Student: Here is the target, a helix-turn-helix domain-containing protein from the Terrabacteria group: MADELEAAFGQVVRQLRESKGMSQEELSFACGRHRTYISLIERGKNSPSMRTLWMLADALGVRPDELVRVTVDRLGG

And here is the starting nanobody: QVQLQESGGGLVQPGGSLRLSCIASGRTSSLYIMGWFRQVPGKERTFVSGITWGSGKTYYVNSVKGRFTISRDRAKNTVYLQMNSLKPEDTAVYYCAARLHGSENIYWGQGTQVTVSS

Folding the sequences together gives this model.
């Protein structure tokens, strides 16, 4: 169940990042995180905290609730 | 290793402008991206703006779009942040940040205070 959620969220982050032409390294920089951080999230290997959610939304130029909403939609929900 | 030195902070009235500068020294031939973060006391440091060193592609958090402009001068290893139409909510310590190609770390400056107040 946790893997399913993180995988869906990671796919949403990846799609948004790619739509803006950002590399994973550029997004990790904008989050103030280690170079591989975004790769781990996109592959569903990390569960982001609430603070991470806000940082990702800011860097991607969307609202945090949009990230959640699209993730719920991807889960069929 | 790279060292970062900020300048240009200060006190301004709402609606005013400031220009921050950050000079990188050390292993600057490998600069990949530079940018600015800001921190309000008791809160986490948050992204403001970034610029890729080679291509010059720019990124901004939504709250500063249209008001702040990031630029770089590769010959001087310097990044700039032009801050216009400043608001009290822009008050923070502004940190210069950089990442080198292939590096795992983000390098940070010591920070410069920006205060927007009447």
């Amino acid at each position: 169940m946790a893997d399913e959620l993180e995988a869906a969220f990671g796919q949403v982050v990846r799609q948004l990042r790619e739509s803006k032409g950002m590399s994973q390294e550029e997004l990790s920089f904008a989050c103030g995180r280690h170079r591989t951080y975004i790769s781990l999230i996109e592959r569903g290997k990390n569960s982001p905290s609430m603070r991470t959610l806000w940082m990702l939304a800011d860097a991607l130029g969307v609202r945090p609730d949009e990230l959640v909403r699209v993730t719920v939609d991807r889960l069929g929900g | 290793q790279v060292q970062l030195q900020e300048s240009g902070g200060g006190l301004v009235q709402p609606g005013g402008s400031l220009r921050l500068s950050c000079i990188a020294s050390g292993r600057t031939s490998s600069l990949y991206i530079m940018g600015w973060f800001r921190q309000v006391p008791g809160k986490e440091r948050t992204f403001v703006s970034g610029i890729t060193w080679g291509s010059g592609k720019t990124y901004y958090v939504n709250s500063v779009k249209g008001r702040f402009t990031i630029s770089r001068d590769r010959a001087k290893n310097t990044v700039y942040l032009q801050m216009n139409s400043l608001k009290p909510e822009d008050t923070a310590v502004y940190y210069c940040a950089a990442r080198l190609h292939g590096s795992e770390n983000i390098y940070w400056g010591q920070g410069t205070q920006v205060t927007v107040s009447s």

Where do they meet?

Tutor: At the target's helical residues E25, E26, F29, A30, R51 and D58, and its loop residues G21 to S23, G32 to R35, and G61. The binder's I33, F37, F47, A97, R99 and I106 surround target F29, and its E44 forms a salt bridge with target R51. Numbering runs sequentially along each chain, without an antibody scheme. Every structure and binding effect here is a computational prediction, not a measurement.

Student: Binder K57, in CDR2, hydrogen-bonds to the backbone of target K20 and G21. E104, in CDR3, rests against target H34 and hydrogen-bonds to it. What happens to predicted binding with K57N and E104D?

Tutor: It's roughly unchanged, so the start remains the working design. N57 has no lasting contact, while D104 keeps H34 and adds a salt bridge with target R35. The loss and gain may cancel.

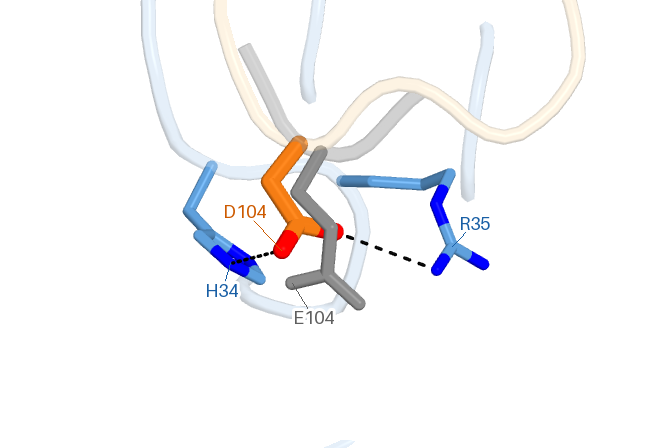
E104D beside target H34 and R35, with the old side chain gray, the new one orange and target residues blue. These views use one predicted model apiece and draw its polar contacts as dashes; the description keeps to bonds found in a majority of the models.

Student: Binder I106, in CDR3, lies against target F29 and G32. Is I106V predicted to be better, worse or a tie?

Tutor: Worse. Valine only grazes F29, and binder R99 stops leaning on target R35. In this setting, a side chain one carbon shorter seems to reach too little.

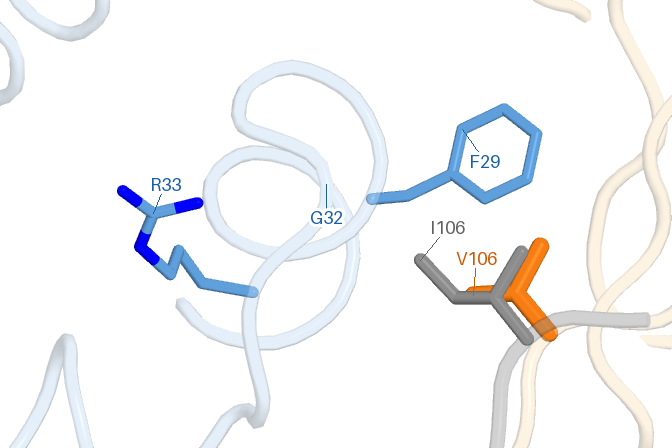
I106V with target F29, G32 and R33.

Student: In CDR1, binder Y32 hydrogen-bonds to target S23 and E26 and sits against E25 and E26, while I33 contacts target F29. Should Y32K with I33V be avoided?

Tutor: Yes, predicted binding drops sharply. K32 makes a salt bridge with E25 and V33 still meets F29, but the binder shifts, losing contacts that include its Y59 hydrogen bond to E26. One new charge pair apparently can't make up for the disturbed fit.

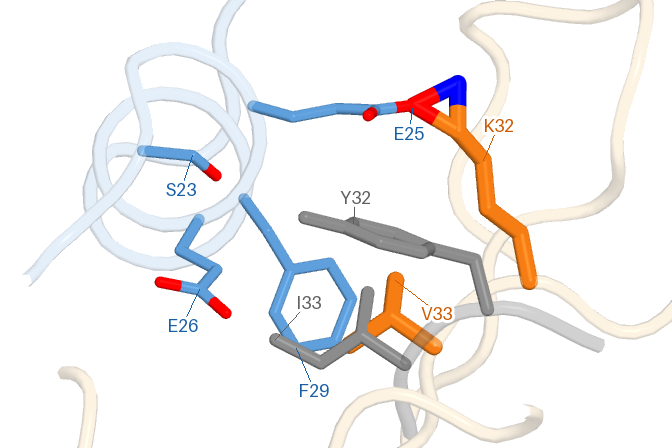
Y32K and I33V with target S23, E25, E26 and F29.

Student: Binder Y59, in CDR2, touches target M22 and E26 and hydrogen-bonds to E26. What does Y59L do to predicted binding?

Tutor: It improves, and this becomes the working design. Leucine keeps only the M22 contact. Binder Y32 also lets go of E26, and E104 loses its hydrogen bond to target H34. A flexible hydrophobic side chain may suit methionine, but the contacts don't explain the gain.

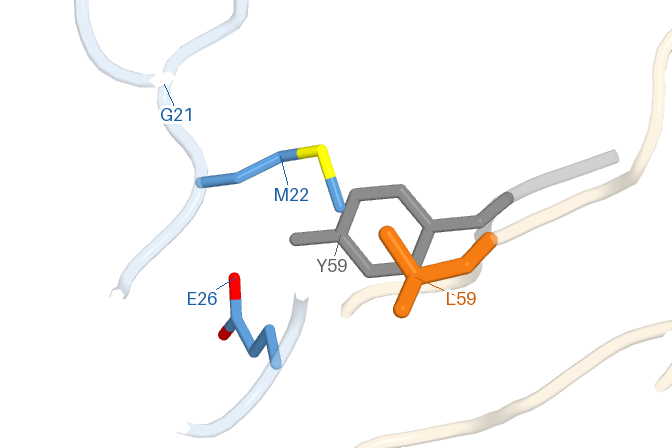
Y59L with target G21, M22 and E26.

Student: In CDR3, binder R99 hydrogen-bonds to target S28 and the backbone of E25 and R33, and presses on F29 and R35. E104 now has a backbone-to-backbone hydrogen bond with target R35. How would you tag R99G with E104G?

Tutor: Predicted better, and both carry forward. G99 just brushes F29, and G104 keeps the backbone bond, which needs no side chain. Binder Y32 trades its bond to target S23 for contact with R35, and L59 reaches target E26. Removing bulk may let the surfaces settle together, though neither substitution can be credited alone.

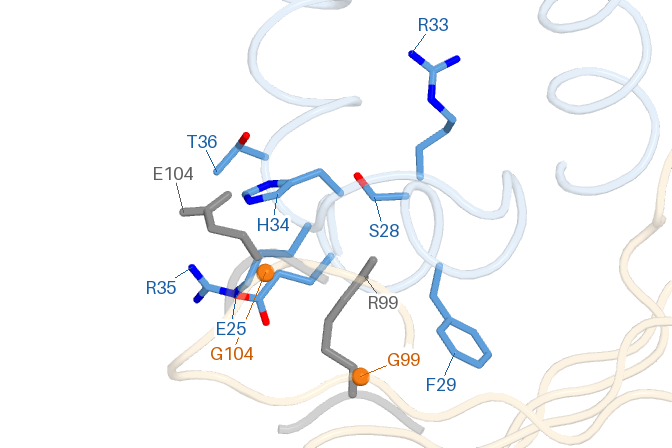
R99G and E104G with target E25, S28, F29 and R33 to T36.

Student: Binder Y32 now rests on target E25 and R35, and A98, in CDR3, skims target F29. Should we avoid Y32N with A98N?

Tutor: Yes, modelled binding falls. The binder docks differently, with N32 faintly touching target A30 and D58, and N98 still skimming F29. Losing the tyrosine's broad surface may unseat it.

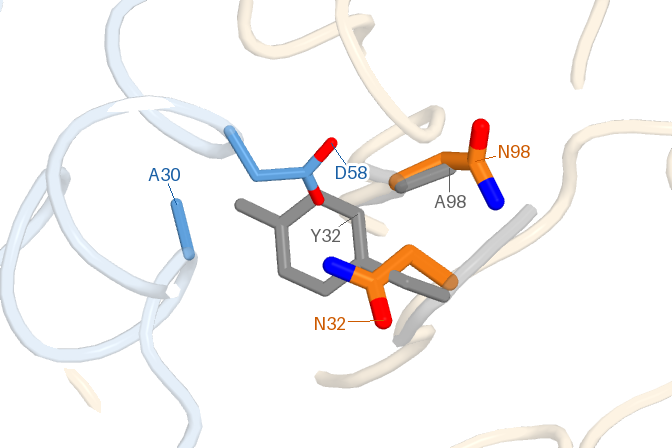
Y32N and A98N, overlaid on the previous binder, with target A30 and D58.

Student: Binder K57 now hydrogen-bonds to the backbone of target G21 and lies along E26 in a salt bridge. L59 contacts target M22 and E26. What happens if we go with K57R and L59Y?

Tutor: Predicted binding gets much weaker. In a different pose, R57 finds no stable partner, and Y59 lies against target G32 to H34, hydrogen-bonding to the G32 backbone. The bulkier pair may not fit beside E26, even with the positive charge preserved.

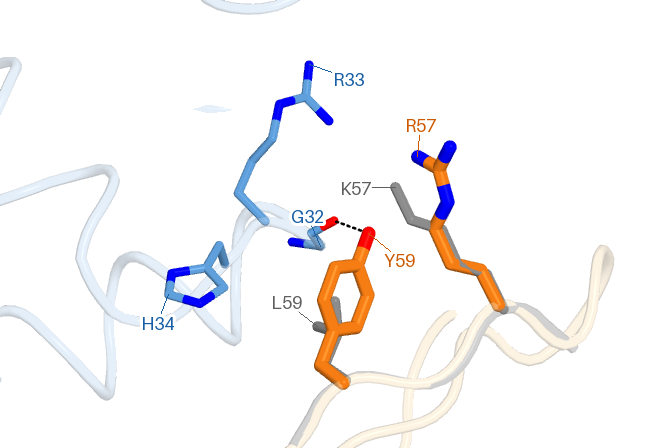
K57R and L59Y, overlaid on the previous binder, with target G32, R33 and H34.

Student: Binder G35 in CDR1 and G50 in CDR2 each lightly touch target F29. Better, worse or tie for G35F with G50N?

Tutor: Far worse in the prediction, with no reliable docking arrangement. These glycines probably leave room for the F29 ring, which added side chains would take up.

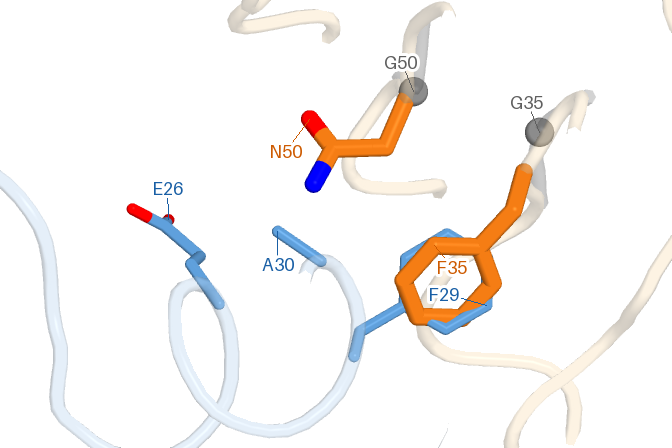
G35F and G50N, placed on the working design's pose, with target E26, F29 and A30.

Student: Binder A98 also sits at the edge of target F29, as G35 does. Should G35F with A98G be avoided?

Tutor: Yes, expected binding falls steeply, and again no dependable pose emerges. G35F is common to both steps, so crowding by phenylalanine is the likely cause, although it never appears alone.

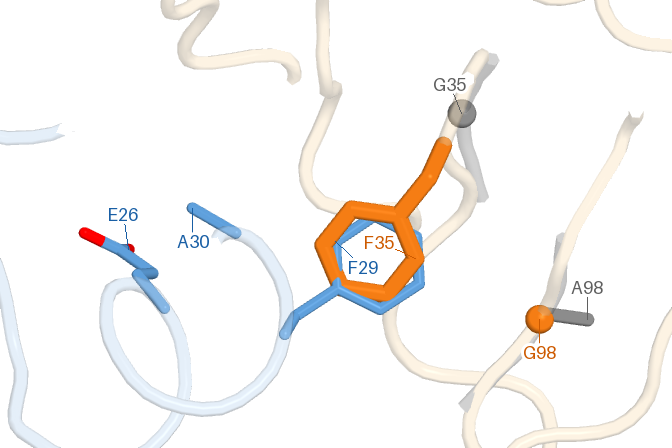
G35F and A98G, placed on the working design's pose, with target E26, F29 and A30.

Student: In CDR3, binder A97 contacts target F29, and G104 has its backbone bond to target R35. What becomes of binding with A97N and G104I?

Tutor: It's predicted to be much weaker, and the binder can't be placed with confidence. Asparagine may be too large and polar beside the ring, or branched isoleucine may strain the loop.

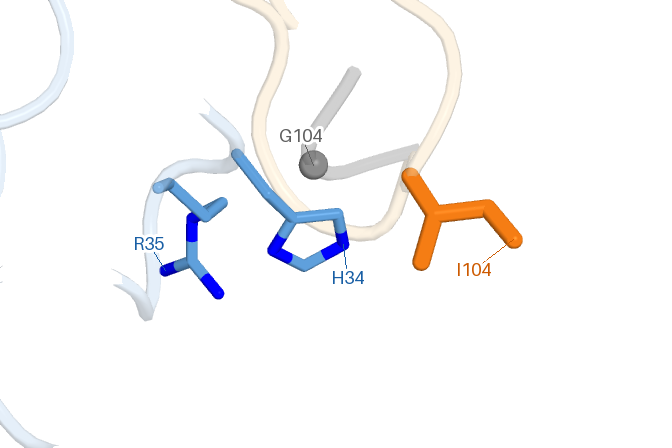
G104I, placed on the working design's pose, with target H34 and R35.

Student: With binder Y32 on target E25 and R35, and A97 on target F29, which tag fits Y32F with A97P?

Tutor: Worse, by prediction. P97 still meets F29, but the pose changes and F32 lands on target C31 and G32. The tyrosine hydroxyl may favor its charged neighbors, or proline may distort the base of CDR3.

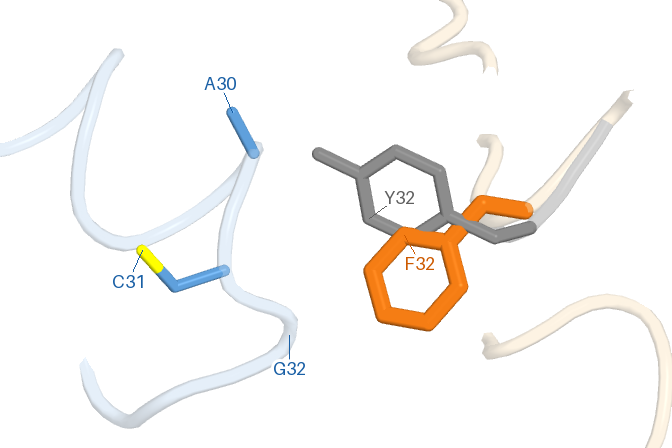
Y32F, overlaid on the previous binder, with target A30, C31 and G32.

Student: Binder I106 still covers target F29 and G32. Is I106T one to avoid?

Tutor: Yes, computed binding drops. Threonine makes only glancing contact with target F29, G32 and R33. A small polar side chain probably covers this nonpolar patch poorly.

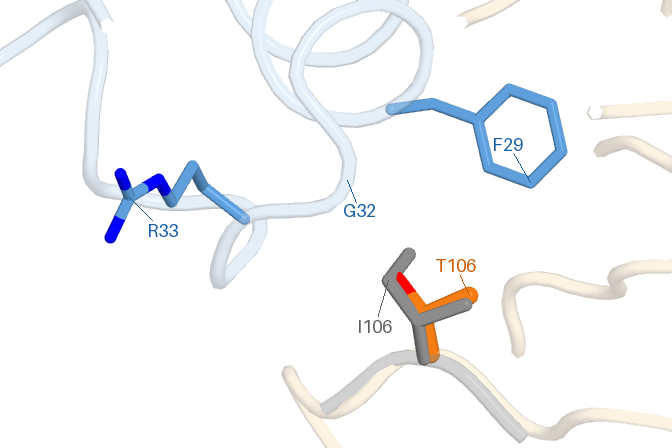
I106T with target F29, G32 and R33.

Student: Binder L100, in CDR3, grazes target R35. What happens if L100A accompanies I106T, replacing that same isoleucine on F29 and G32?

Tutor: Predicted binding is weaker than the working design's. A100 has no consistent contact, and T106 again only skims the patch. Since I106T loses alone, this says little about position 100.

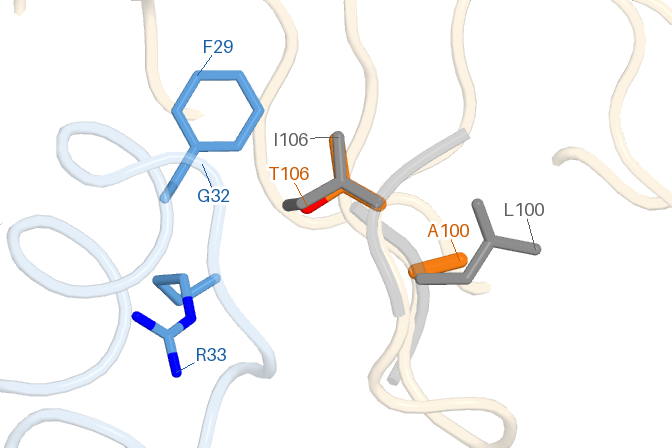
L100A and I106T with target F29, G32 and R33.

Student: Back to binder K57, with its bond to the backbone of target G21 and its salt bridge to E26. Better, worse or tie for K57S?

Tutor: Predicted far worse. Serine holds nothing steadily, and binder Y32 comes off target E25. Lysine's reach and charge seem important now. The earlier tie involving K57N came before this salt bridge existed, and included E104D.

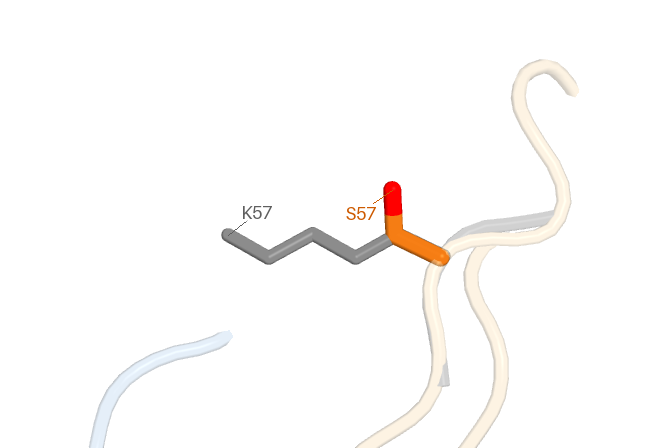
Close-up of K57S, overlaid on the previous binder.

Student: Binder H101, in CDR3, lightly touches target E25 and R35, and I106 sits on target F29 and G32. Should H101R with I106V be avoided?

Tutor: No, it boosts predicted binding, and both enter the working design. R101 forms a salt bridge with E25 and lies against R35, while V106 keeps F29 and G32. In the binder's framework, W108 gains contact with G32, and N62 hydrogen-bonds to the backbone of target G61. The new charge pair plausibly helps, given that I106V lost alone. But that was in a different background, so the credit stays uncertain.

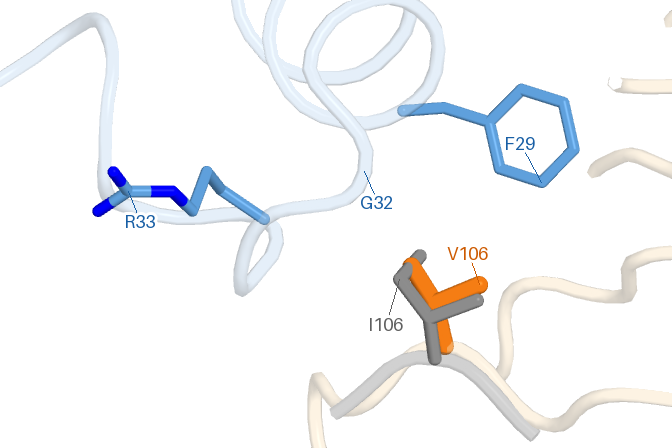
I106V with target F29, G32 and R33.

Student: Binder T52, in CDR2, touches target E26, and V106 rests on target F29 and G32. What do T52V and V106Q do to binding?

Tutor: It's predicted to weaken. V52 still touches E26, and Q106 keeps both contacts and adds a hydrogen bond to the F29 backbone, but binder N62 loses its bond to target G61. Putting a polar group on the nonpolar patch, or removing a hydroxyl near glutamate, may cost more than the new bond returns.

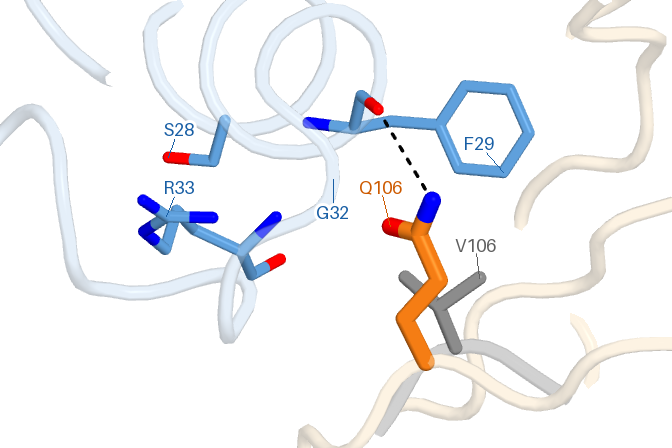
V106Q with target S28, F29, G32 and R33.

Student: Binder A97 remains against target F29, and G104 is backbone-bonded to target R35. What's the tag for A97W with G104Q?

Tutor: Far worse as modelled, with no trustworthy pose. Tryptophan probably overfills the space beside F29, though losing the glycine could also contribute.

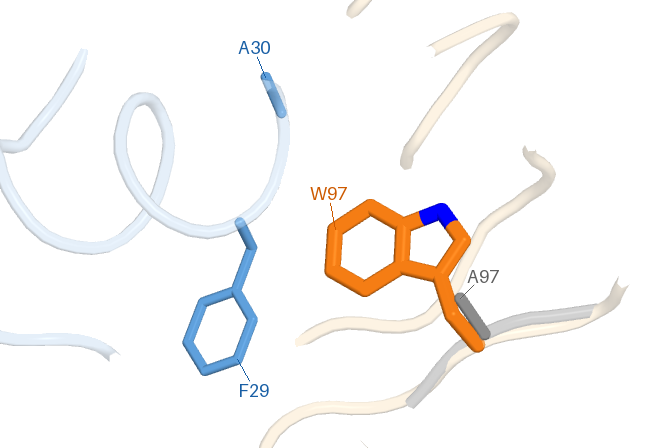
A97W with target F29 and A30.

Student: Which design comes out best overall?

Tutor: The one carrying Y59L, R99G, H101R, E104G and I106V. It has a confidently modelled interface and is predicted to bind far better than the start.

Its sequence is: QVQLQESGGGLVQPGGSLRLSCIASGRTSSLYIMGWFRQVPGKERTFVSGITWGSGKTLYVNSVKGRFTISRDRAKNTVYLQMNSLKPEDTAVYYCAAGLRGSGNVYWGQGTQVTVSS

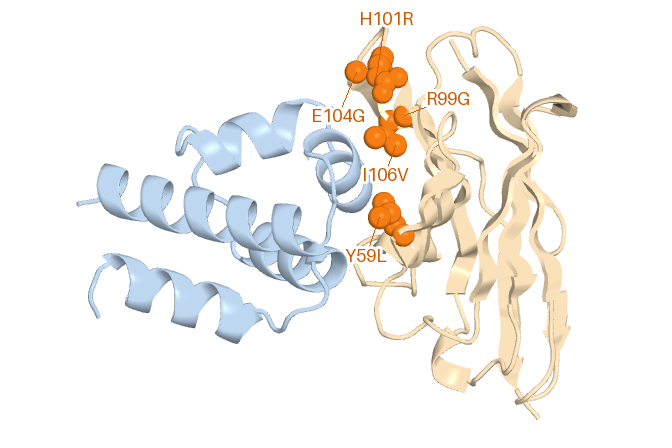
The final complex, with the target pale blue, the binder pale orange and side chains that differ from the start as orange spheres.

Student: So what does this target want from a binder?

Tutor: The predictions favor a snug nonpolar pocket for target F29, lined by binder I33, F37, F47, A97 and V106. They favor keeping binder positions 35, 50 and 97 small, and 106 hydrophobic, with isoleucine or valine depending on its surroundings.

Around that pocket, they favor long, positive side chains for the target's glutamates, with K57 on E26 and R101 on E25, while binder E44 pairs with target R51. Binder position 59 does well with leucine against target M22, and position 32 with tyrosine across target E25 and R35. Glycines at binder 99 and 104 work together, with 104 holding R35 through its backbone.

They argue against crowding F29, making position 106 polar, or shortening K57 once it pairs with E26, though much of the evidence comes from paired substitutions. An extra hydrogen bond or salt bridge doesn't ensure a predicted gain if the surrounding fit suffers.